An exposed tryptophan, set in a loop beside two helical stretches rich in nonpolar side chains, marks the site considered here. The target is a restriction endonuclease from Gammaproteobacteria, or possibly one domain of it, and the binder is an 80-residue minibinder.

Target sequence: MLNDLFRAYGIHVQENFVRRSPDSSAALEQIDGVIELNGTIHLVEMKWLKVPVGVGDFASHLARVMSRADASGIFISSSRYTEAVIEQCADFLNYRTNFLCTLKEIVSLLSPPADLADFLKAKSQAAIVGKQPFLEFLS

Starting binder: MSEEERKRRREMRELLAKLARPLLRVLDDDDDDDEEIIADLIEALRLAEELFRRFDFRFFEEIVKPAAVTKLEEILEKNQ

Co-folded model of the target and the binder:
């Protein structure tokens, strides 16, 4: 889904995948997408929720990012983020880059002159430089 | 990247740009007219079908369909 969009903007690295235990075939983790921004790999997770994103949903994403040596993270939600999740994400920036997007933000940027790749790079910069993991951009 | 690849990518992004406005209106929480919302949904579905047909872009089942179901449920609840 978003992987086709990432391909359209030239940032796609890998599709969604499941990493499994070799002994039991039990799922160890599921990754919705992988993109590359300015030479850095980002693990993408998307949630389609009717309620705001909870700290539990976000904590699972952070654990997956932390299981990689050099990966950053991107969380995309159809719903809004709670202030608790935004604060948790900001605290996490001391360890790894991670930032938050809404689906509305992504869709609003499909129209020129906006560019999805530039938007994601600006989000990453806001997280790294400004410690603002959910800096909202105008539609 | 070849000129053909640049042209194909440009055409795909142009079609995505046409989809952005109707899809954003369907995703919005604003209290819009039901007839306008349905018209926007029909336009989004038509553009998503064209994206799939021309580019194998699977936008319908993963974005447009969930957005449509959510919005239609809201309309049905409003009219009860």
């Amino acid at each position: 889904m978003l992987n086709d969009l990432f391909r359209a903007y030239g940032i796609h690295v890998q599709e969604n995948f499941v990493r499994r235990s070799p002994d039991s075939s039990a799922a160890l983790e599921q990754i919705d997408g992988v993109i590359e921004l300015n030479g850095t790999i980002h693990l993408v997770e998307m949630k389609w929720l009717k309620v705001p994103v909870g700290v539990g949903d976000f904590a699972s994403h952070l654990a997956r990012v932390m299981s990689r040596a050099d990966a950053s993270g991107i969380f995309i939600s159809s719903s809004r983020y709670t202030e608790a999740v935004i604060e948790q994400c900001a605290d996490f920036l001391n360890y790894r880059t991670n930032f938050l997007c809404t689906l509305k933000e992504i869709v609003s940027l499909l129209s020129p002159p906006a560019d999805l790749a530039d938007f994601l790079k600006a989000k990453s910069q806001a997280a790294i430089v400004g410690k603002q993991p959910f800096l909202e951009f105008l539609s | 990247m070849s000129e053909e690849e640049r042209k194909r990518r440009r055409e795909m992004r142009e079609l995505l740009a046409k989809l952005a406005r109707p899809l954003l209106r369907v995703l919005d929480d604003d209290d819009d007219d039901d007839e306008e919302i349905i018209a926007d949904l029909i336009e989004a579905l038509r553009l998503a079908e064209e994206l799939f047909r021309r580019f194998d872009f699977r936008f319908f089942e993963e974005i447009v369909k969930p957005a449509a179901v959510t919005k239609l449920e809201e309309i049905l609840e409003k009219n009860q």

All structures and binding effects described here come from computation, not experiment. Initially, the binder's first helix lies along target residues L5, A8, Y9, K104, V107, S108 and L110, while its third helix reaches M1, D4, W48 and K50. Each variant is built on and compared with the baseline, the best design so far. Substituted residues are always the binder's, and the residues they touch are the target's.

A20->R replaces a first-helix alanine that rests against L110. The variant scores far above the starting design and becomes the baseline. R20 lies against S108 and hydrogen-bonds to its backbone, and binder A17 now meets S111, although binder E62 loses its hydrogen bond to M1. The long arginine probably succeeds by reaching a backbone carbonyl near the end of the target helix.

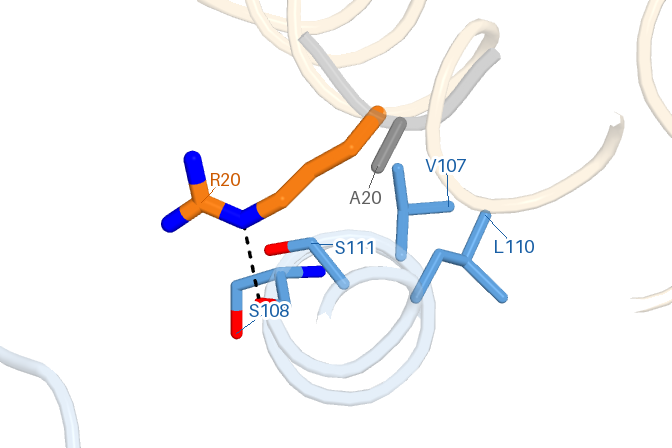
A20->R near target V107, S108, L110 and S111, with the old side chain gray, the new one orange and target residues blue. Dashes in these pictures mark polar contacts in a single prediction; the text counts only contacts that most of the models share.

R58->W/P66->D/A67->K alters the third helix, where R58 hydrogen-bonds to D4 through backbone, A67 touches W48 and P66 has no stable partner. Predicted affinity is higher, and all three substitutions are carried forward. W58 and K67 make no lasting contact, and D66 only grazes K50. Elsewhere, binder R9, M12 and F60 gain contacts with R7, D4 and V107. Removing a helical proline may help, but no substitution can be credited individually.

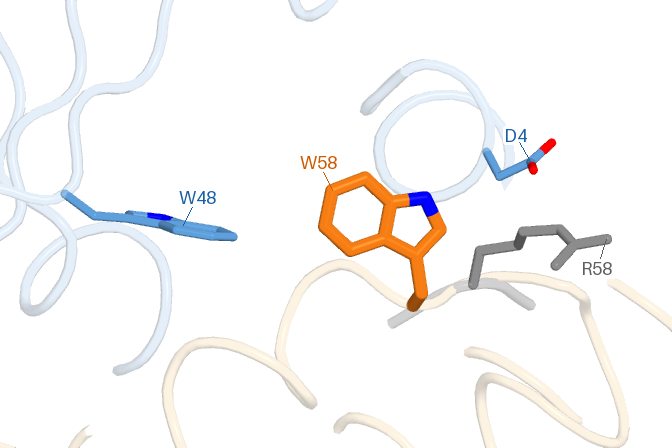
R58->W with target D4 and W48.

E5->W/L27->F changes a glutamate with no regular contact and a leucine lying against L103 and K104. The pair is predicted to be severely damaging, and the binder can no longer be placed reliably. A rigid ring may fit poorly in the leucine's space, though W5 could also contribute.

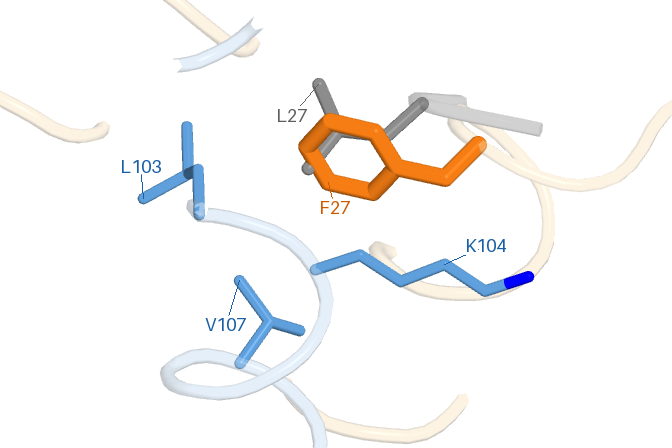
L27->F with target L103, K104 and V107.

L27->K/F59->L/D66->N changes that same leucine, the phenylalanine covering L2, M46 and W48, and the aspartate near K50. This variant scores far below the baseline, and its binding geometry is uncertain. Plausibly, K27 brings an unwelcome positive charge beside K104 while L59 covers less nonpolar surface, but the effects cannot be separated.

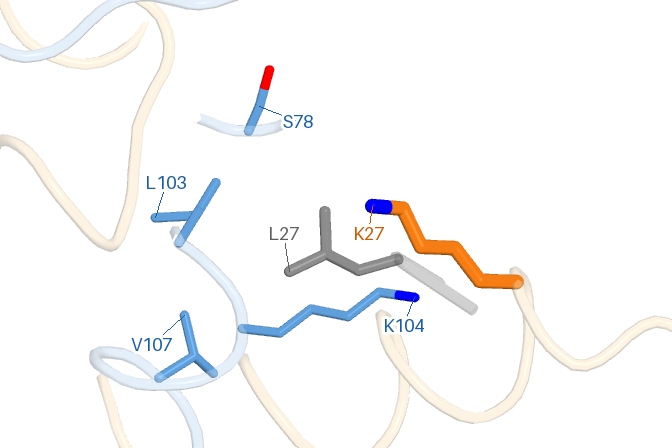
L27->K, with the variant laid onto the earlier design's pose, near target S78, L103, K104 and V107.

I63->V shortens a third-helix side chain that touches W48 and L103. The result is a poorer predicted binder. V63 keeps L103 but no longer reaches W48, and binder R13 loses a hydrogen bond to the A8 backbone. Isoleucine's extra methyl group seems necessary to span this hydrophobic patch.

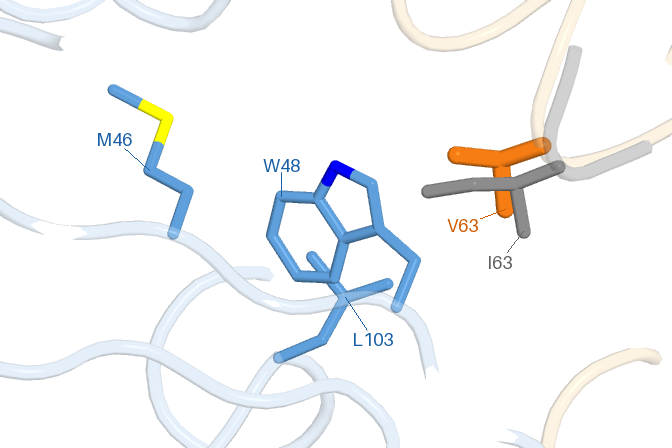
I63->V with target M46, W48 and L103.

T70->D replaces a threonine in marginal contact with K50. The substitution is predicted to be tolerated, with no real gain, and is not retained. D70 forms a salt bridge with K50, but an exposed ion pair may barely repay the cost of shedding water.

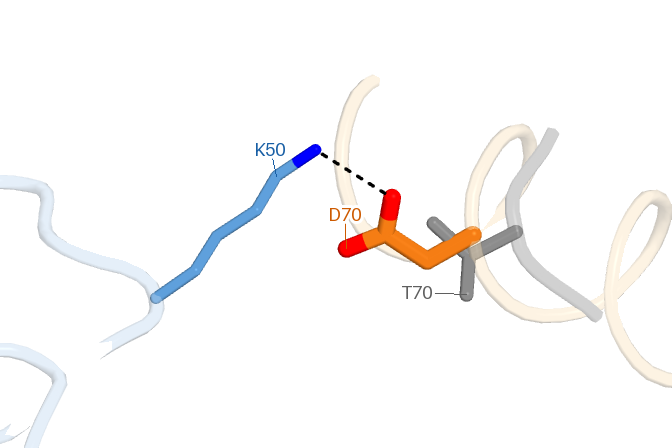
T70->D with target K50.

L24->M/L27->Y exchanges two first-helix leucines: L24 touches K104, V107 and S108, and L27 touches L103 and K104. Predicted affinity is lower. M24 keeps the same partners, whereas Y27 loses L103. Binder R13 gains a salt bridge with D115, but several contacts with D4, R7 and A8 disappear. The bulky tyrosine may shift the helix, although it is not tested alone.

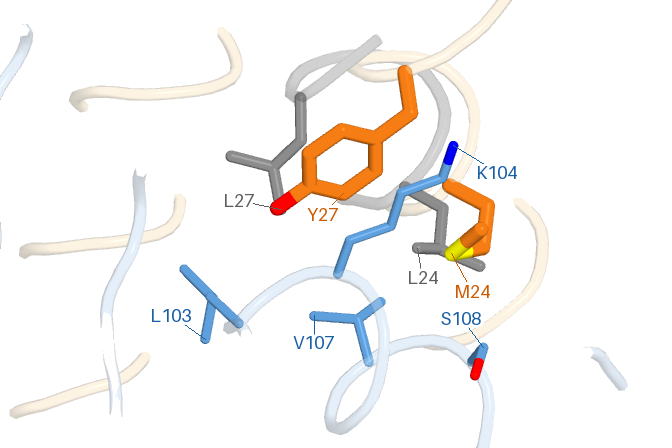
L24->M/L27->Y with target L103, K104, V107 and S108.

L16->R/W58->H replaces a leucine nestled among L5, Y9 and L110 and a tryptophan with no persistent contact. The variant is a much poorer predicted binder, without a dependable modelled arrangement on the target. Forcing a charge into the leucine's hydrophobic surroundings is the likelier cause.

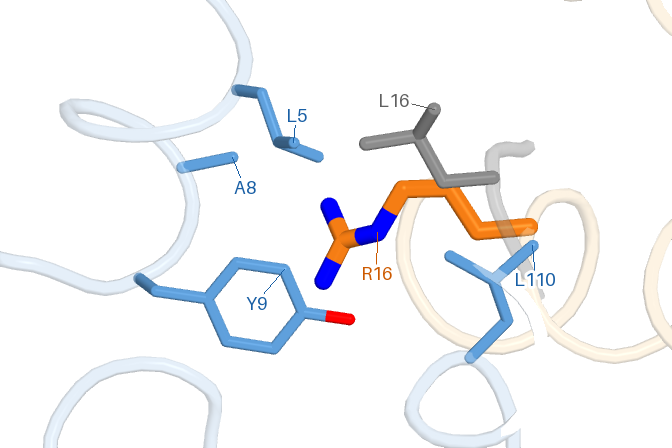
L16->R with target L5, A8, Y9 and L110.

D66->N/K67->A changes the aspartate that grazes K50 and returns the lysine, which has no stable partner, to alanine. The pair is predicted to be advantageous and joins the baseline. N66 and A67 both lie against W48, as does binder L27, and binder E73 forms a salt bridge with K50. Compact, uncharged side chains apparently let the helix settle against the tryptophan ring.

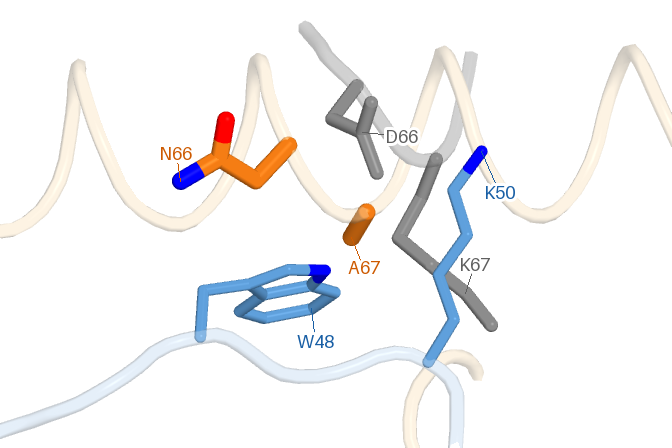
D66->N/K67->A with target W48 and K50.

D29->E lengthens a binder loop residue that has no regular contact. The variant scores level with the baseline and is set aside. E29 only brushes K104, perhaps adding little because binder D28 already pairs with that lysine.

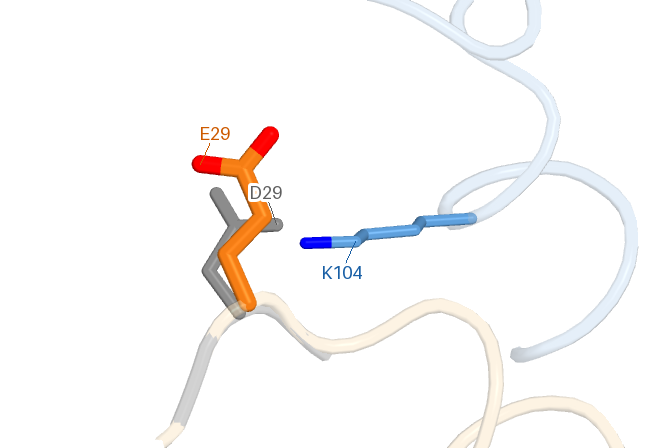
D29->E with target K104.

M12->W replaces a first-helix methionine lying across D4 and A8. The substitution is predicted to be damaging. W12 retains only A8, while binder R9 and R13 lose A8 and binder L16 loses L5. The large ring may prop this end of the helix away from the target.

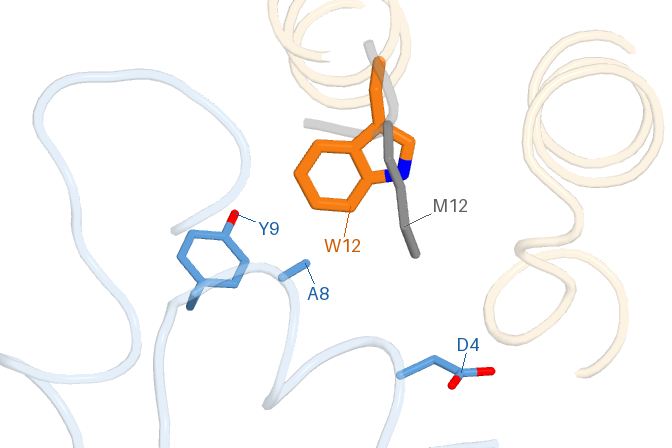
M12->W with target D4, A8 and Y9.

L24->M/L27->Y/E73->D revisits the two leucines and shortens the glutamate paired with K50. L24 still meets K104, V107 and S108, and L27 now touches W48, L103, K104 and V107. Predicted affinity is far lower. M24 preserves its contacts, but Y27 loses W48 and L103, and D73 no longer holds K50. The drop exceeds that for the leucine pair earlier, possibly because the salt bridge is lost or because L27 now has more to lose.

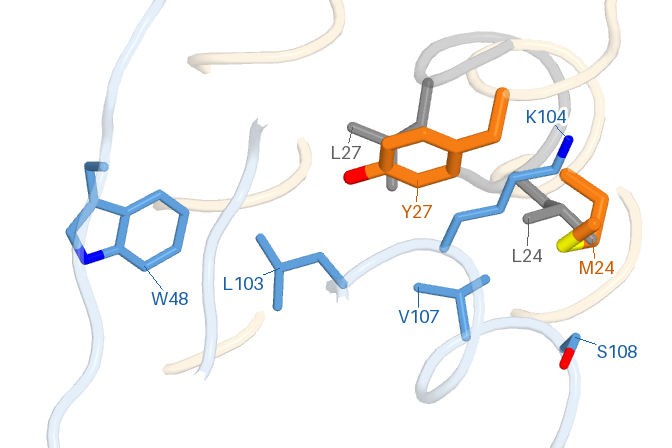
L24->M/L27->Y with target W48, L103, K104, V107 and S108.

R9->Q replaces a first-helix arginine that touches R7 and A8 and hydrogen-bonds to the R7 backbone. Predicted affinity is essentially unchanged, and the baseline stands. Q9 keeps the hydrogen bond, suggesting that a neutral donor can serve here.

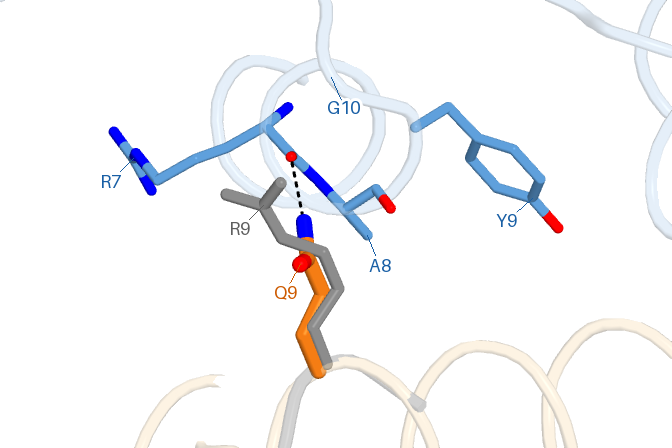
R9->Q with target R7, A8, Y9 and G10.

W58->R/E62->F changes two third-helix residues, neither in lasting contact with the target. The pair is predicted to be tolerated and is not adopted. R58 skims M1 and D4, and F62 lies against target M1, E29 and I31. Binder R13 and L16 lose A8 and L5, respectively, which may offset the added surface.

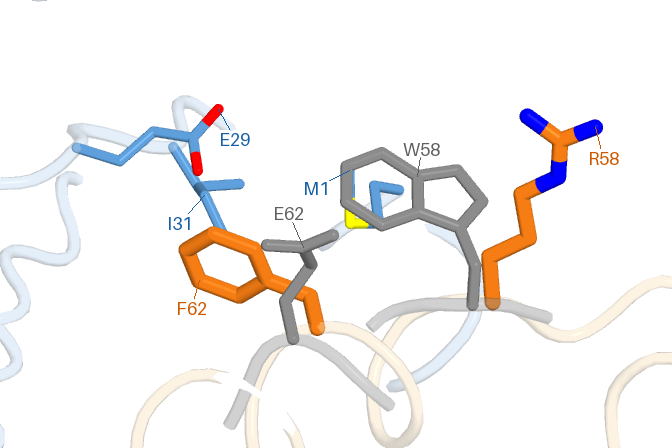
W58->R/E62->F with target M1, E29 and I31.

R13->S/L16->A/A67->L shrinks R13, which touches A8 and Y9, and L16, which touches L5, Y9 and L110, while enlarging the alanine against W48. The variant scores far below the baseline. L67 still meets W48, but S13 and A16 barely reach the target, and binder A17, L24 and L27 each lose a partner. Hollowing out the first helix's contact face is the probable cause, though L67 may share the blame.

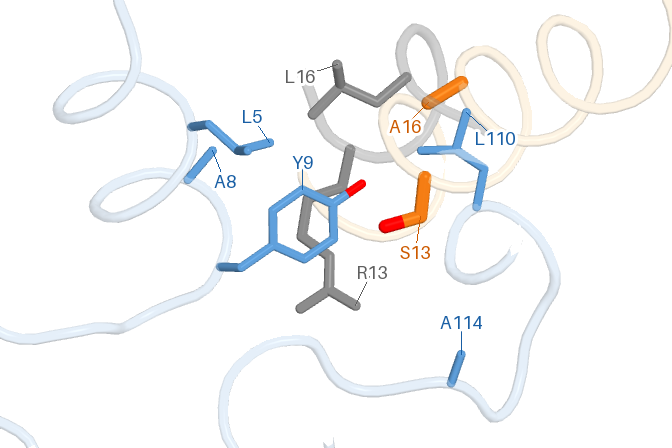
R13->S/L16->A with target L5, A8, Y9, L110 and A114.

N66->L replaces the asparagine against W48. The variant is a comparable predicted binder, so N66 stays. L66 also touches W48, and binder T70 gains a hydrogen bond to it, while binder L16 loses L5. Either uncharged side chain seems adequate beside the ring.

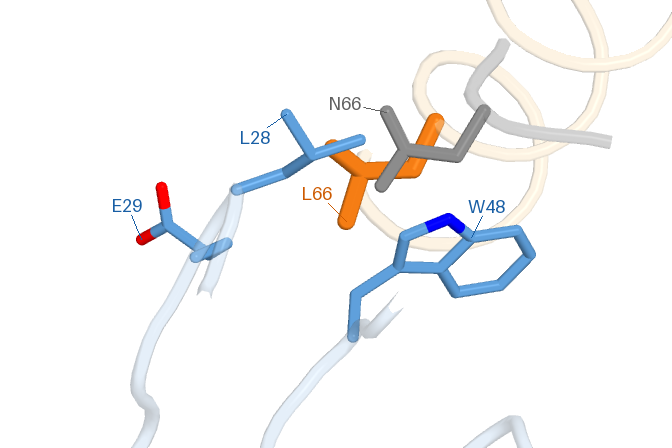
N66->L with target L28, E29 and W48.

R9->Q/E62->F again replaces the arginine bonded to the R7 backbone and the glutamate without a stable partner. Predicted affinity is lower. This time Q9 loses the hydrogen bond and only grazes A8, while F62 lies against M46. Both substitutions appeared in tolerated variants, F62 alongside R58, so their effects seem to depend on context; the contacts do not show why.

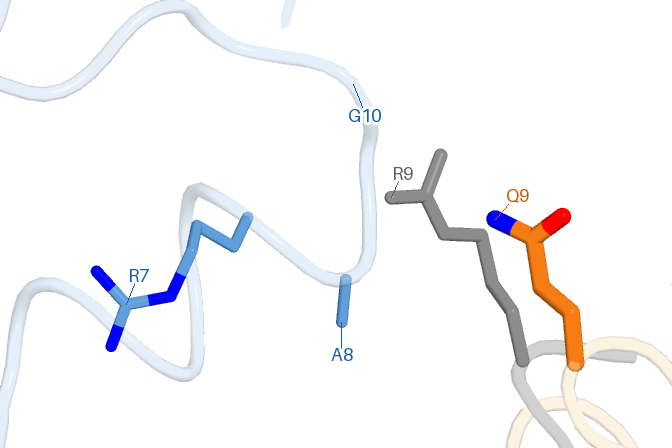
R9->Q with target R7, A8 and G10.

M12->R puts a charge in place of the methionine touching D4 and A8. The variant scores about the same as the baseline and is not kept. R12 touches A8 without forming a salt bridge to D4. It loses much the same contacts as W12, so those losses alone cannot explain the tryptophan's result; a flexible chain may simply be easier to accommodate.

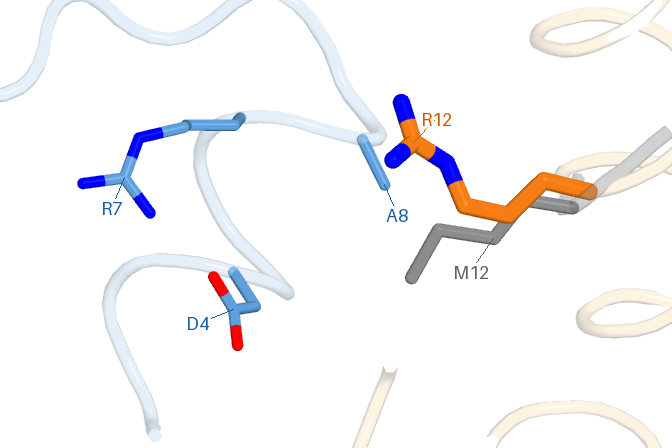
M12->R with target D4, R7 and A8.

The best design overall carries A20->R/R58->W/P66->N, with A67 restored. Its predicted affinity is far higher than that of the starting design, and its interface is modelled with confidence.

Final binder: MSEEERKRRREMRELLAKLRRPLLRVLDDDDDDDEEIIADLIEALRLAEELFRRFDFWFFEEIVKNAAVTKLEEILEKNQ

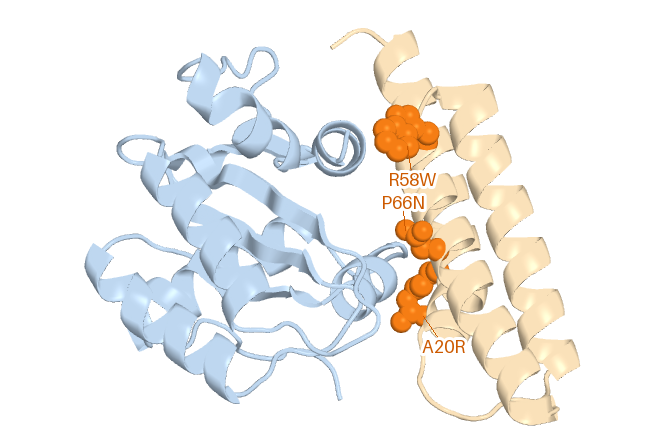
The final complex, with the target pale blue, the binder pale orange and side chains that differ from the start as orange spheres.

For this target, the predictions favor a close-fitting hydrophobic core with polar anchors at its rim. On the binder's first helix, that means leucine at 16 against L5, Y9 and L110, leucines at 24 and 27 along the target helix bearing K104 and V107, and arginine at 20 reaching the S108 backbone. Position 12 suits a flexible chain better than tryptophan. On the third helix, they favor keeping F59 over L2 and M46, a full-length isoleucine at 63, and uncharged residues at 66 and 67 against W48. Binder D28 and E73 supply salt bridges to K104 and K50, while extra acidic contacts with these lysines bring no predicted gain.

The changes to avoid are a charged or much smaller residue at 16, an aromatic or charged residue at 27, and a shorter side chain at 63. Only the last is tested alone, so the others remain inferences from variants with several substitutions.